Student: The target is a zinicin-like metallopeptidase.

Target sequence: MTPHRDRHGRGMRGPLAPPSVPISRTRAEVFDDLVMDAIAHLETRWAAQLENVQIAVEDVPPAYLLDRRAGQPIPLGTATPARGSRPAQIVVYRRPVEARATDLGELGDLVHDVVVEQVADLLGLDPQTVDPDYGWSDEE

Starting minibinder sequence: PPREGDRISPELREEFLEEVEAMAERLERIIGGRSPEILEEFREKFAAARRSLEGAREAIEEGDARKYRKQARRLRPYLQ

Tutor: All the structures and outcomes we discuss are computed predictions, not laboratory measurements.

Student: The first step is R69E+K70P. Binder R69 forms a salt bridge with target D133, while K70 rests against target W136 and hydrogen bonds to its backbone. Does this pair improve predicted affinity over the start?

Tutor: No, predicted affinity is poorer, so the starting design remains the current lead. The variant cannot be placed reliably on the target. Glutamate may repel D133, and proline may disrupt the binder's third helix, but their effects cannot be separated.

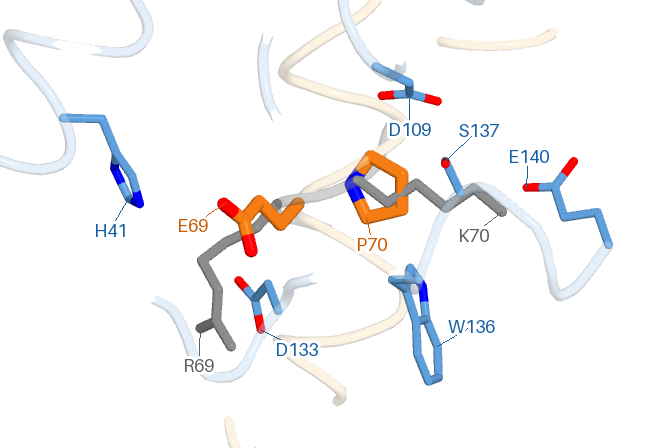
R69E+K70P laid onto the earlier pose, with old side chains gray, new ones orange and target residues, including D133 and W136, blue. Dashes in these pictures mark polar contacts in a single prediction; the text goes by what most predictions agree on, which may be fewer bonds.

Student: Binder P77 touches target L34 and L104, and Q80 touches target R25. How does P77A+Q80H compare with the current lead?

Tutor: It is predicted to outperform it by far, and both mutations are kept. A77 retains the L104 contact, while H80 lies against target D33 and D37, hydrogen bonding to the latter. Binder K70 gains a salt bridge to target D109, R73 also meets D109, and Y78 hydrogen bonds to target D103. Removing proline may regularize the helix, and histidine may suit the acidic patch, though neither gets sole credit.

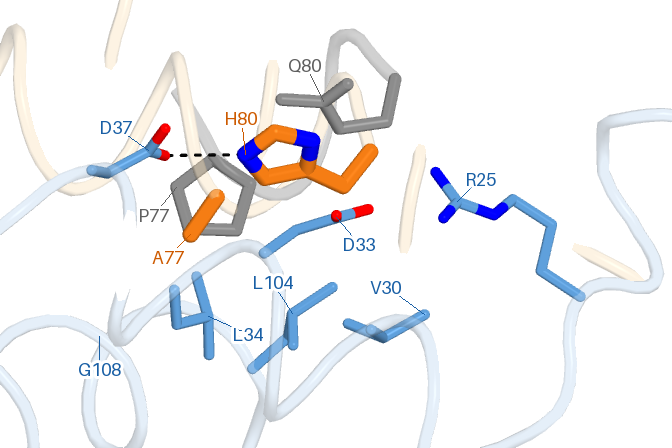
P77A+Q80H, with target R25, D33, L34, D37 and L104.

Student: Binder F42, in the second helix, touches target I23, while D64, in a loop, has no lasting target contact. Is F42E+D64V a better, worse or equivalent binder?

Tutor: A better binder, as modelled, and it becomes the current lead. Neither new residue contacts the target steadily, and binder R73 loses its packing against target D109. The contacts do not explain the gain.

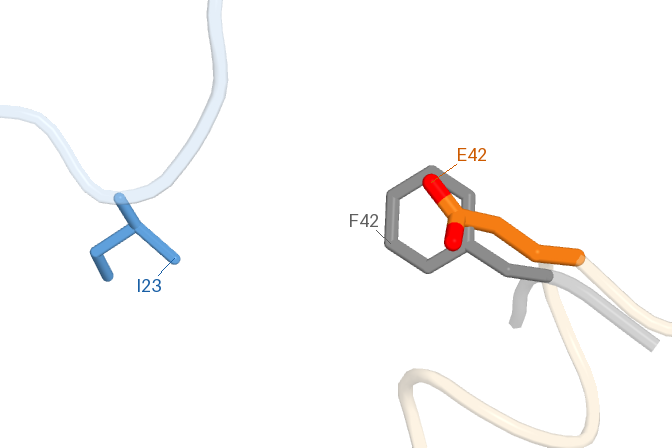
F42E, with target I23.

Student: Binder K67 leans on target W136, and H80 engages target D33 and D37. Does K67Y+H80N give better affinity?

Tutor: No, predicted affinity is much poorer, and no dependable binding arrangement emerges. Asparagine may not reproduce the histidine ring's contacts, and tyrosine removes a positive charge facing an acidic target. Either could matter.

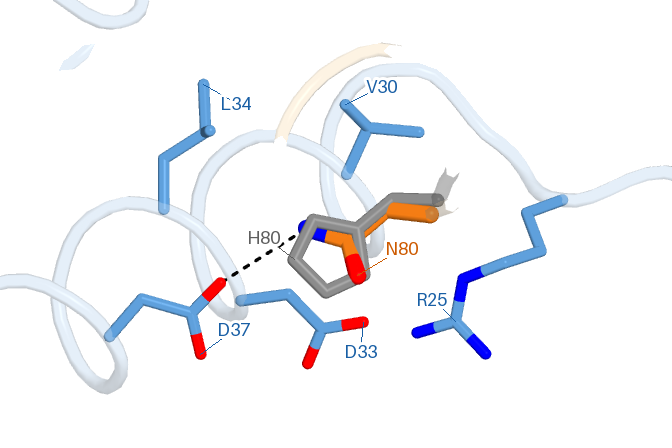
H80N, with target residues including D33 and D37.

Student: Binder R3 has no steady target partner, while R74 lies across target G105 and D109, forming a salt bridge with D109. How does R3K+R74Y compare?

Tutor: It falls far short of the current lead in the prediction. K3 stays out of the interface. Y74 still touches both target residues, but the salt bridge disappears and the binder shifts. That suggests packing cannot replace charge here, although R3K is also present.

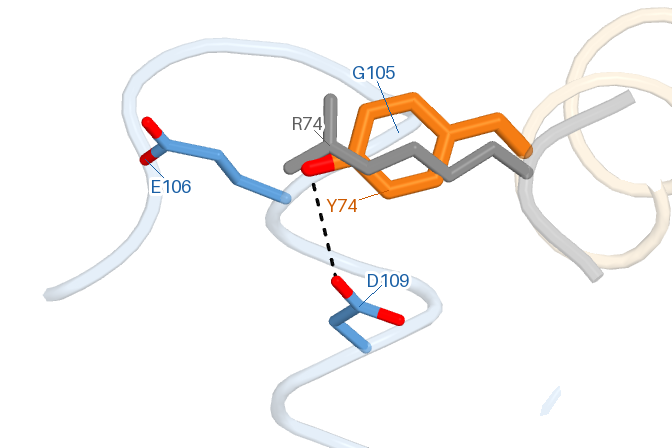
R74Y, with target G105, E106 and D109.

Student: Binder R73 makes a salt bridge with target D109 and rests against target H112. Is R73L better, worse or equivalent?

Tutor: A much worse binder, by prediction. L73 touches target H112 and W136 but cannot pair with D109. The binder moves: its R66 leaves W136 for target E139 and the D133 backbone, and its R69 meets W136. Binder R74 loses packing against D109, and Y78 its bond to target D103. The new contacts apparently cannot compensate for a charge pair that helps position the helix.

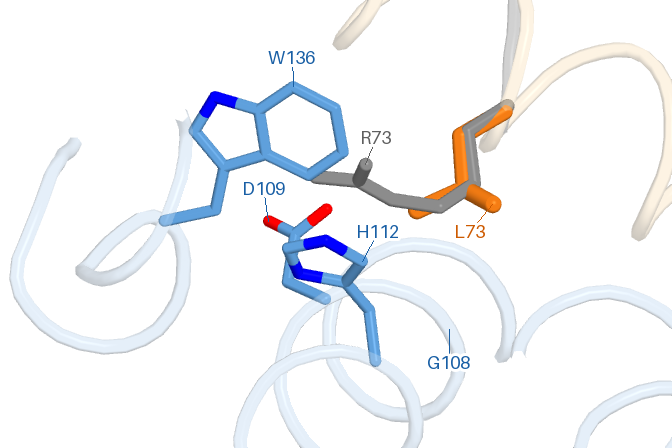
R73L, with the old binder laid onto the new pose beside target G108, D109, H112 and W136.

Student: Binder R66 sits against target W136. Does R66M improve affinity?

Tutor: No, computed affinity is much poorer. M66 still touches W136, binder R69 gains packing against target D133, and H80 loses packing against target D37. These small changes do not readily explain the drop. Arginine's charge may matter because the target loop around W136 is acidic.

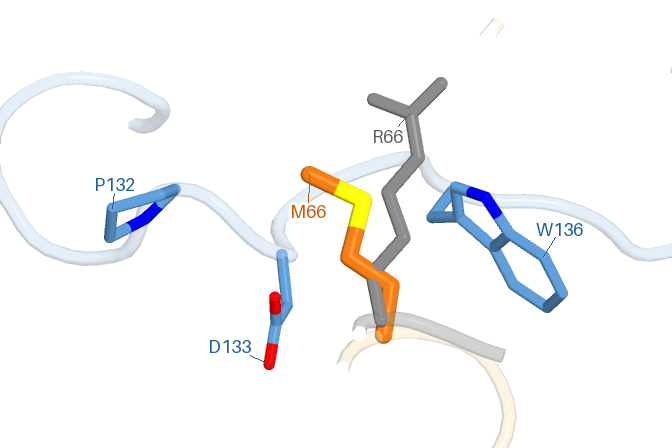
R66M, with target P132, D133 and W136.

Student: Binder R69 pairs with target D133, and A77 touches target L104. How does R69E+A77F measure up?

Tutor: It is predicted to fall well below the current lead, with no trustworthy placement. Charge reversal again may repel D133, and phenylalanine may be too bulky for alanine's space. Neither mutation is tested alone.

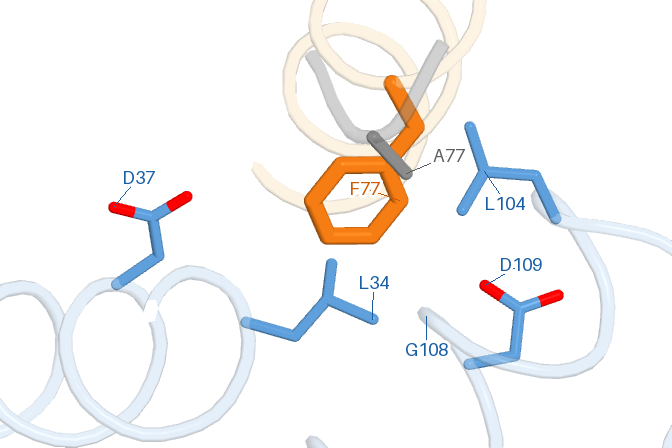
A77F, with target residues including L34, L104 and G108.

Student: Binder R3 is outside the interface, while R74 touches target G105 and pairs with target D109. Is R3K+R74V better, worse or equivalent?

Tutor: Much worse in predicted binding. K3 finds no steady partner, V74 reaches only G105, and binder Y78 loses its hydrogen bond to target D103. Short, uncharged valine probably cannot do arginine's job at D109.

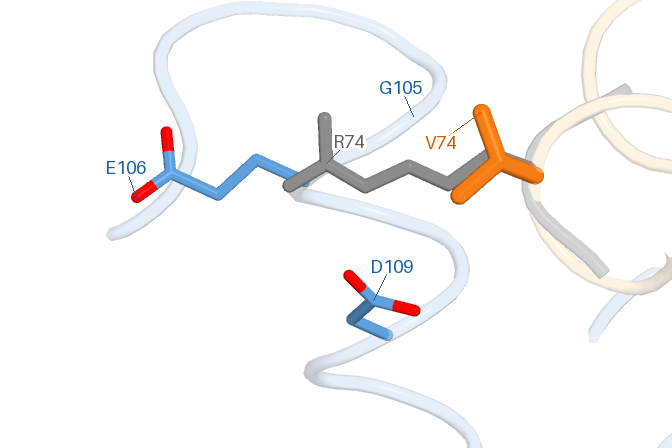
R74V, with target G105, E106 and D109.

Student: Does R74S alone, replacing that same partner of target G105 and D109, give better affinity?

Tutor: No, expected affinity is far poorer. S74 only grazes those residues. Binder R73 gains contact with target G108 and a hydrogen bond to target H112, while H80 loses packing against target D37. This step isolates position 74, and suggests that arginine's reach and charge are what count there.

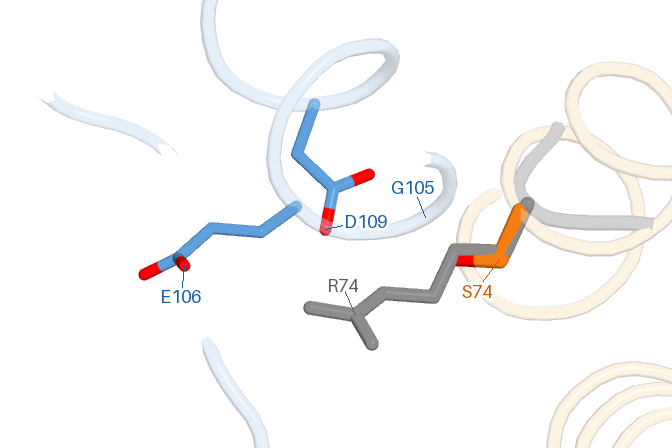
R74S, with target G105, E106 and D109.

Student: With binder R74 on target G105 and D109, and H80 on target D33 and D37, how does R74T+H80Q compare?

Tutor: It trails the current lead badly in the prediction, and its position is uncertain. Threonine cannot form the D109 salt bridge, and returning to glutamine may give up the D37 hydrogen bond.

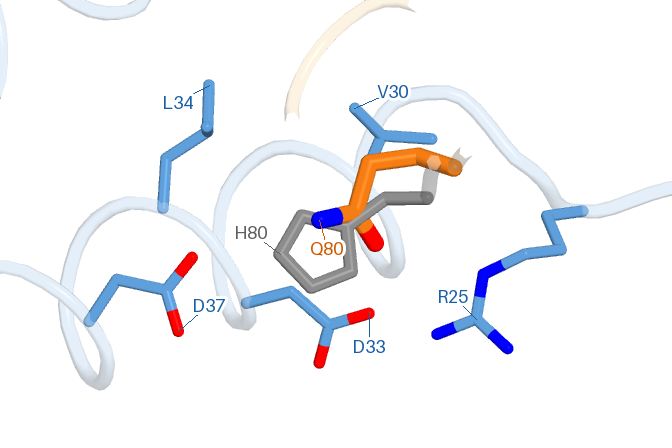
H80Q, with target residues including R25, D33 and D37.

Student: Binder R3 lies in a loop without steady target contact. Is R3I better, worse or equivalent?

Tutor: About equivalent in predicted binding, so it is not kept. I3 has no steady contact either, which suggests a tolerant position. Binder H80 loses packing against target D37 here too, so that loss alone is unlikely to explain the earlier large drops.

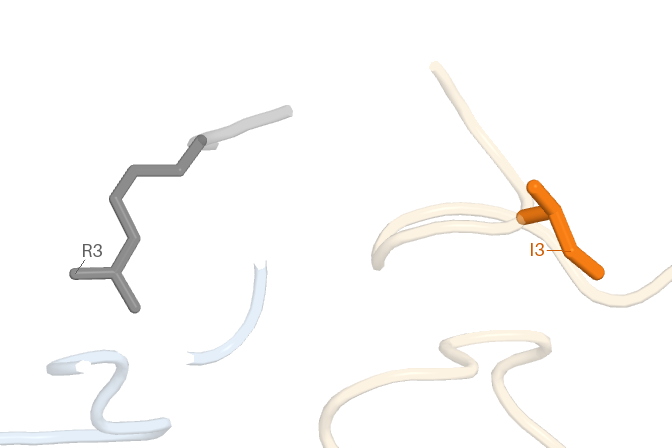
R3I, with the old binder laid onto the new pose and no target residue near enough to draw.

Student: Binder R66 touches target W136. Binder Y78 covers target L104 and G105, hydrogen bonding to D103 and the G105 backbone. Does R66Y+Y78F improve affinity?

Tutor: No, modelled affinity is much poorer, and the binder has no reliable placement. Phenylalanine lacks tyrosine's hydrogen-bonding hydroxyl, and position 66 again loses its charge. Both could contribute.

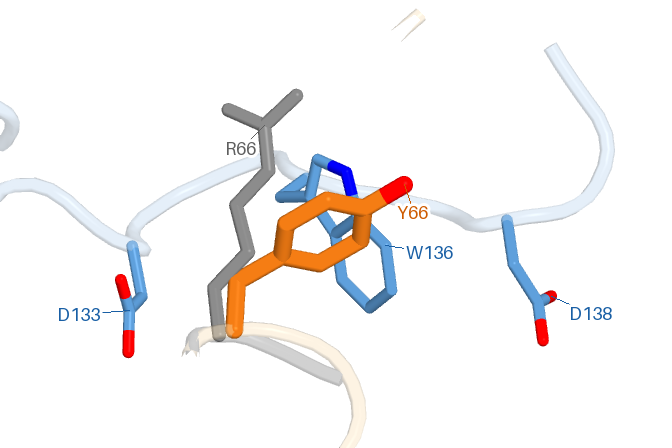
R66Y laid onto the earlier pose, with target D133, W136 and D138.

Student: Binder R73 engages target D109 and H112, and H80 engages target D33 and D37. How does R73Q+H80R compare?

Tutor: It is predicted to fall far short, with contacts too uncertain to describe. Glutamine gives up a salt bridge. Arginine at 80 might seem suited to two aspartates, but its shape may not fit as histidine's does; this pair cannot settle that.

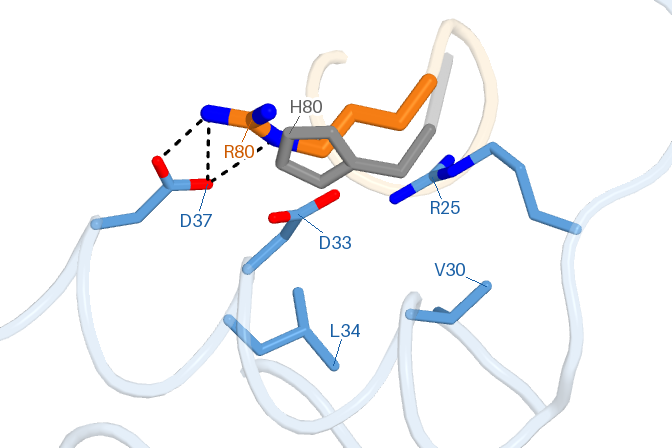
H80R, with target residues including D33 and D37.

Student: Binder Y78 contacts target D103, L104 and G105, while H80 sits at target D33 and D37. Is Y78M+H80Y better, worse or equivalent?

Tutor: A far worse binder, as computed, with no clear way to sit on the target. Methionine removes both ring and hydroxyl at 78, and tyrosine at 80 may be too long to preserve the D37 hydrogen bond.

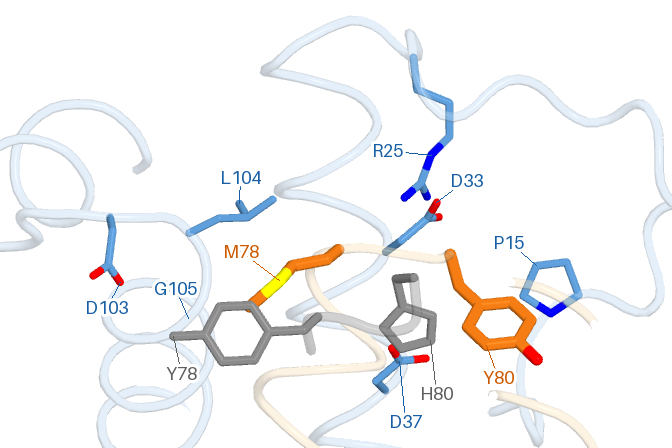
Y78M+H80Y, with target residues including D33, D37, D103, L104 and G105.

Student: Binder K45 just brushes target L104, while R73 pairs with target D109 and touches H112. Does K45R+R73G give better affinity?

Tutor: No, predicted affinity is much poorer. R45 remains marginal, and G73 makes no steady contact. The binder shifts, its K70 gaining packing against D109 and its H80 losing packing against target D37. As with R73L, the missing salt bridge is a plausible cause, and glycine may also loosen the helix.

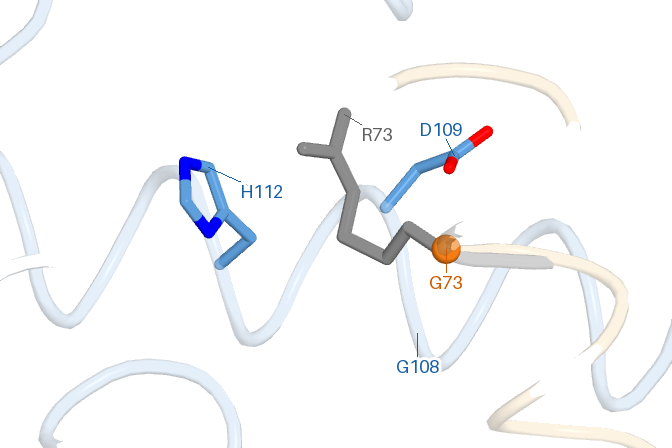
R73G, with target G108, D109 and H112.

Student: Binder D6 has no lasting target contact, and K67 leans on target W136. How does D6S+K67R compare?

Tutor: It closely matches the current lead in predicted affinity and is not carried forward. S6 stays out of the interface, and R67 keeps the W136 contact. Binder R73 gains contact with target G108, while H80 loses packing against target D37. Either long, positive side chain seems acceptable at 67.

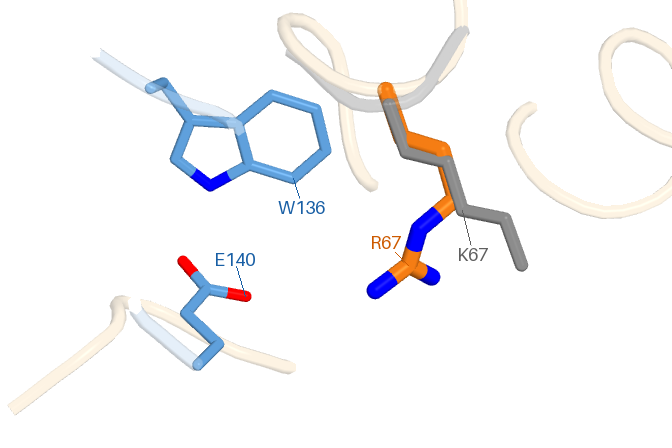
K67R, with target W136 and E140.

Student: Binder R73 and R74 both form salt bridges with target D109, and touch target H112 and G105 respectively. Is R73M+R74K better, worse or equivalent?

Tutor: Much worse in predicted binding, with no dependable arrangement. Methionine removes one charge, while lysine keeps the other but has less reach and fewer hydrogen bond donors than arginine. Whether lysine alone would be tolerated is unknown.

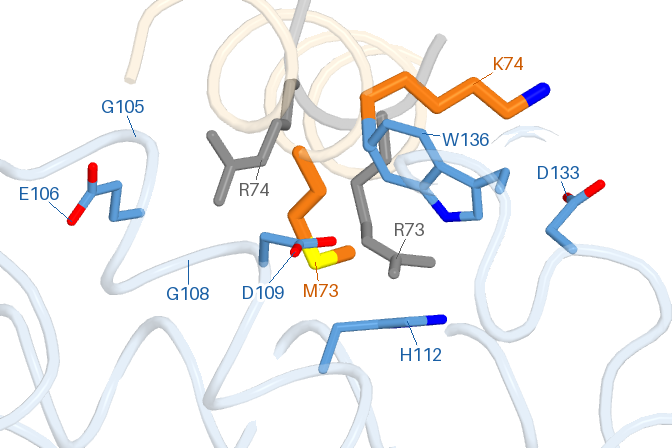
R73M+R74K, with target residues including G105, D109 and H112.

Student: Binder S52, in the second helix, has no steady target contact. Does S52D improve affinity?

Tutor: Yes, predicted affinity is better, and this becomes the current lead. D52 lightly brushes target G105, binder K70 gains packing against target D109, and Y78 loses its hydrogen bond to target D103. These changes do not clearly explain the gain, but they suggest that the D103 bond is dispensable.

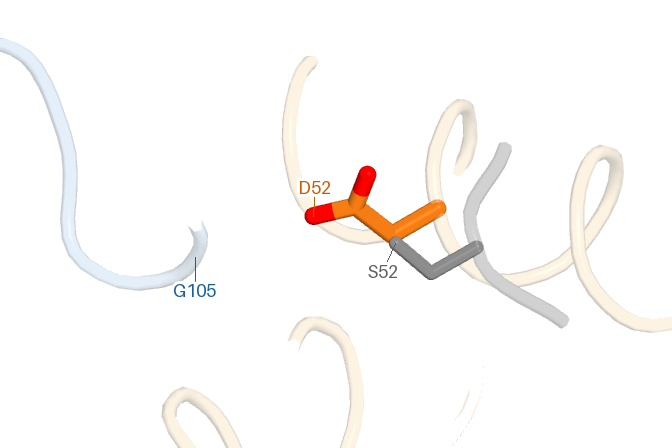
S52D, with target G105.

Student: Which design is best overall?

Tutor: The one carrying F42E+S52D+D64V+P77A+Q80H. It is predicted to bind far better than the start, and its interface is modelled with confidence.

Final sequence: PPREGDRISPELREEFLEEVEAMAERLERIIGGRSPEILEEEREKFAAARRDLEGAREAIEEGVARKYRKQARRLRAYLH

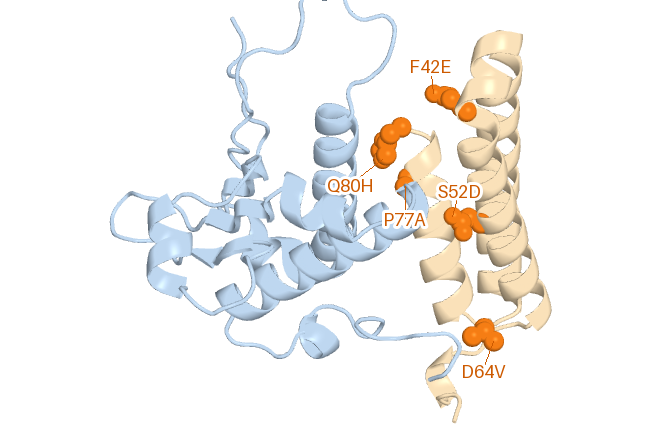
The final complex, with the target pale blue, the binder pale orange and side chains that differ from the start as orange spheres.

Student: What does this target want from a binder?

Tutor: The predictions favor a positively charged helix laid along the target's acidic surface. At its center, binder R73 and R74 both pair with target D109, and R74 also reaches target D103 in the final design. Binder R66 and R69 pair with target D133, while R66, K67 and K70 rest their long side chains against target W136, with K70 also bridging to D109. Single mutations give the clearest support for arginine at 66, 73 and 74, whereas 67 appears to accept lysine or arginine.

Toward the binder's end, the predictions favor small A77 against target L104, the Y78 ring over target L104 and G105 with a hydrogen bond to the G105 backbone, and H80 at target D33 and D37. Those preferences come from paired mutations, so they are less certain individually. F42E+D64V and S52D also improve predicted binding, despite little direct contact.

What the predictions suggest avoiding is neutralizing or reversing the charge of the interface arginines, even when the replacement still touches the target. More tentatively, they disfavor proline or glycine in the binding helix, bulk at 77, and replacing Y78 or H80.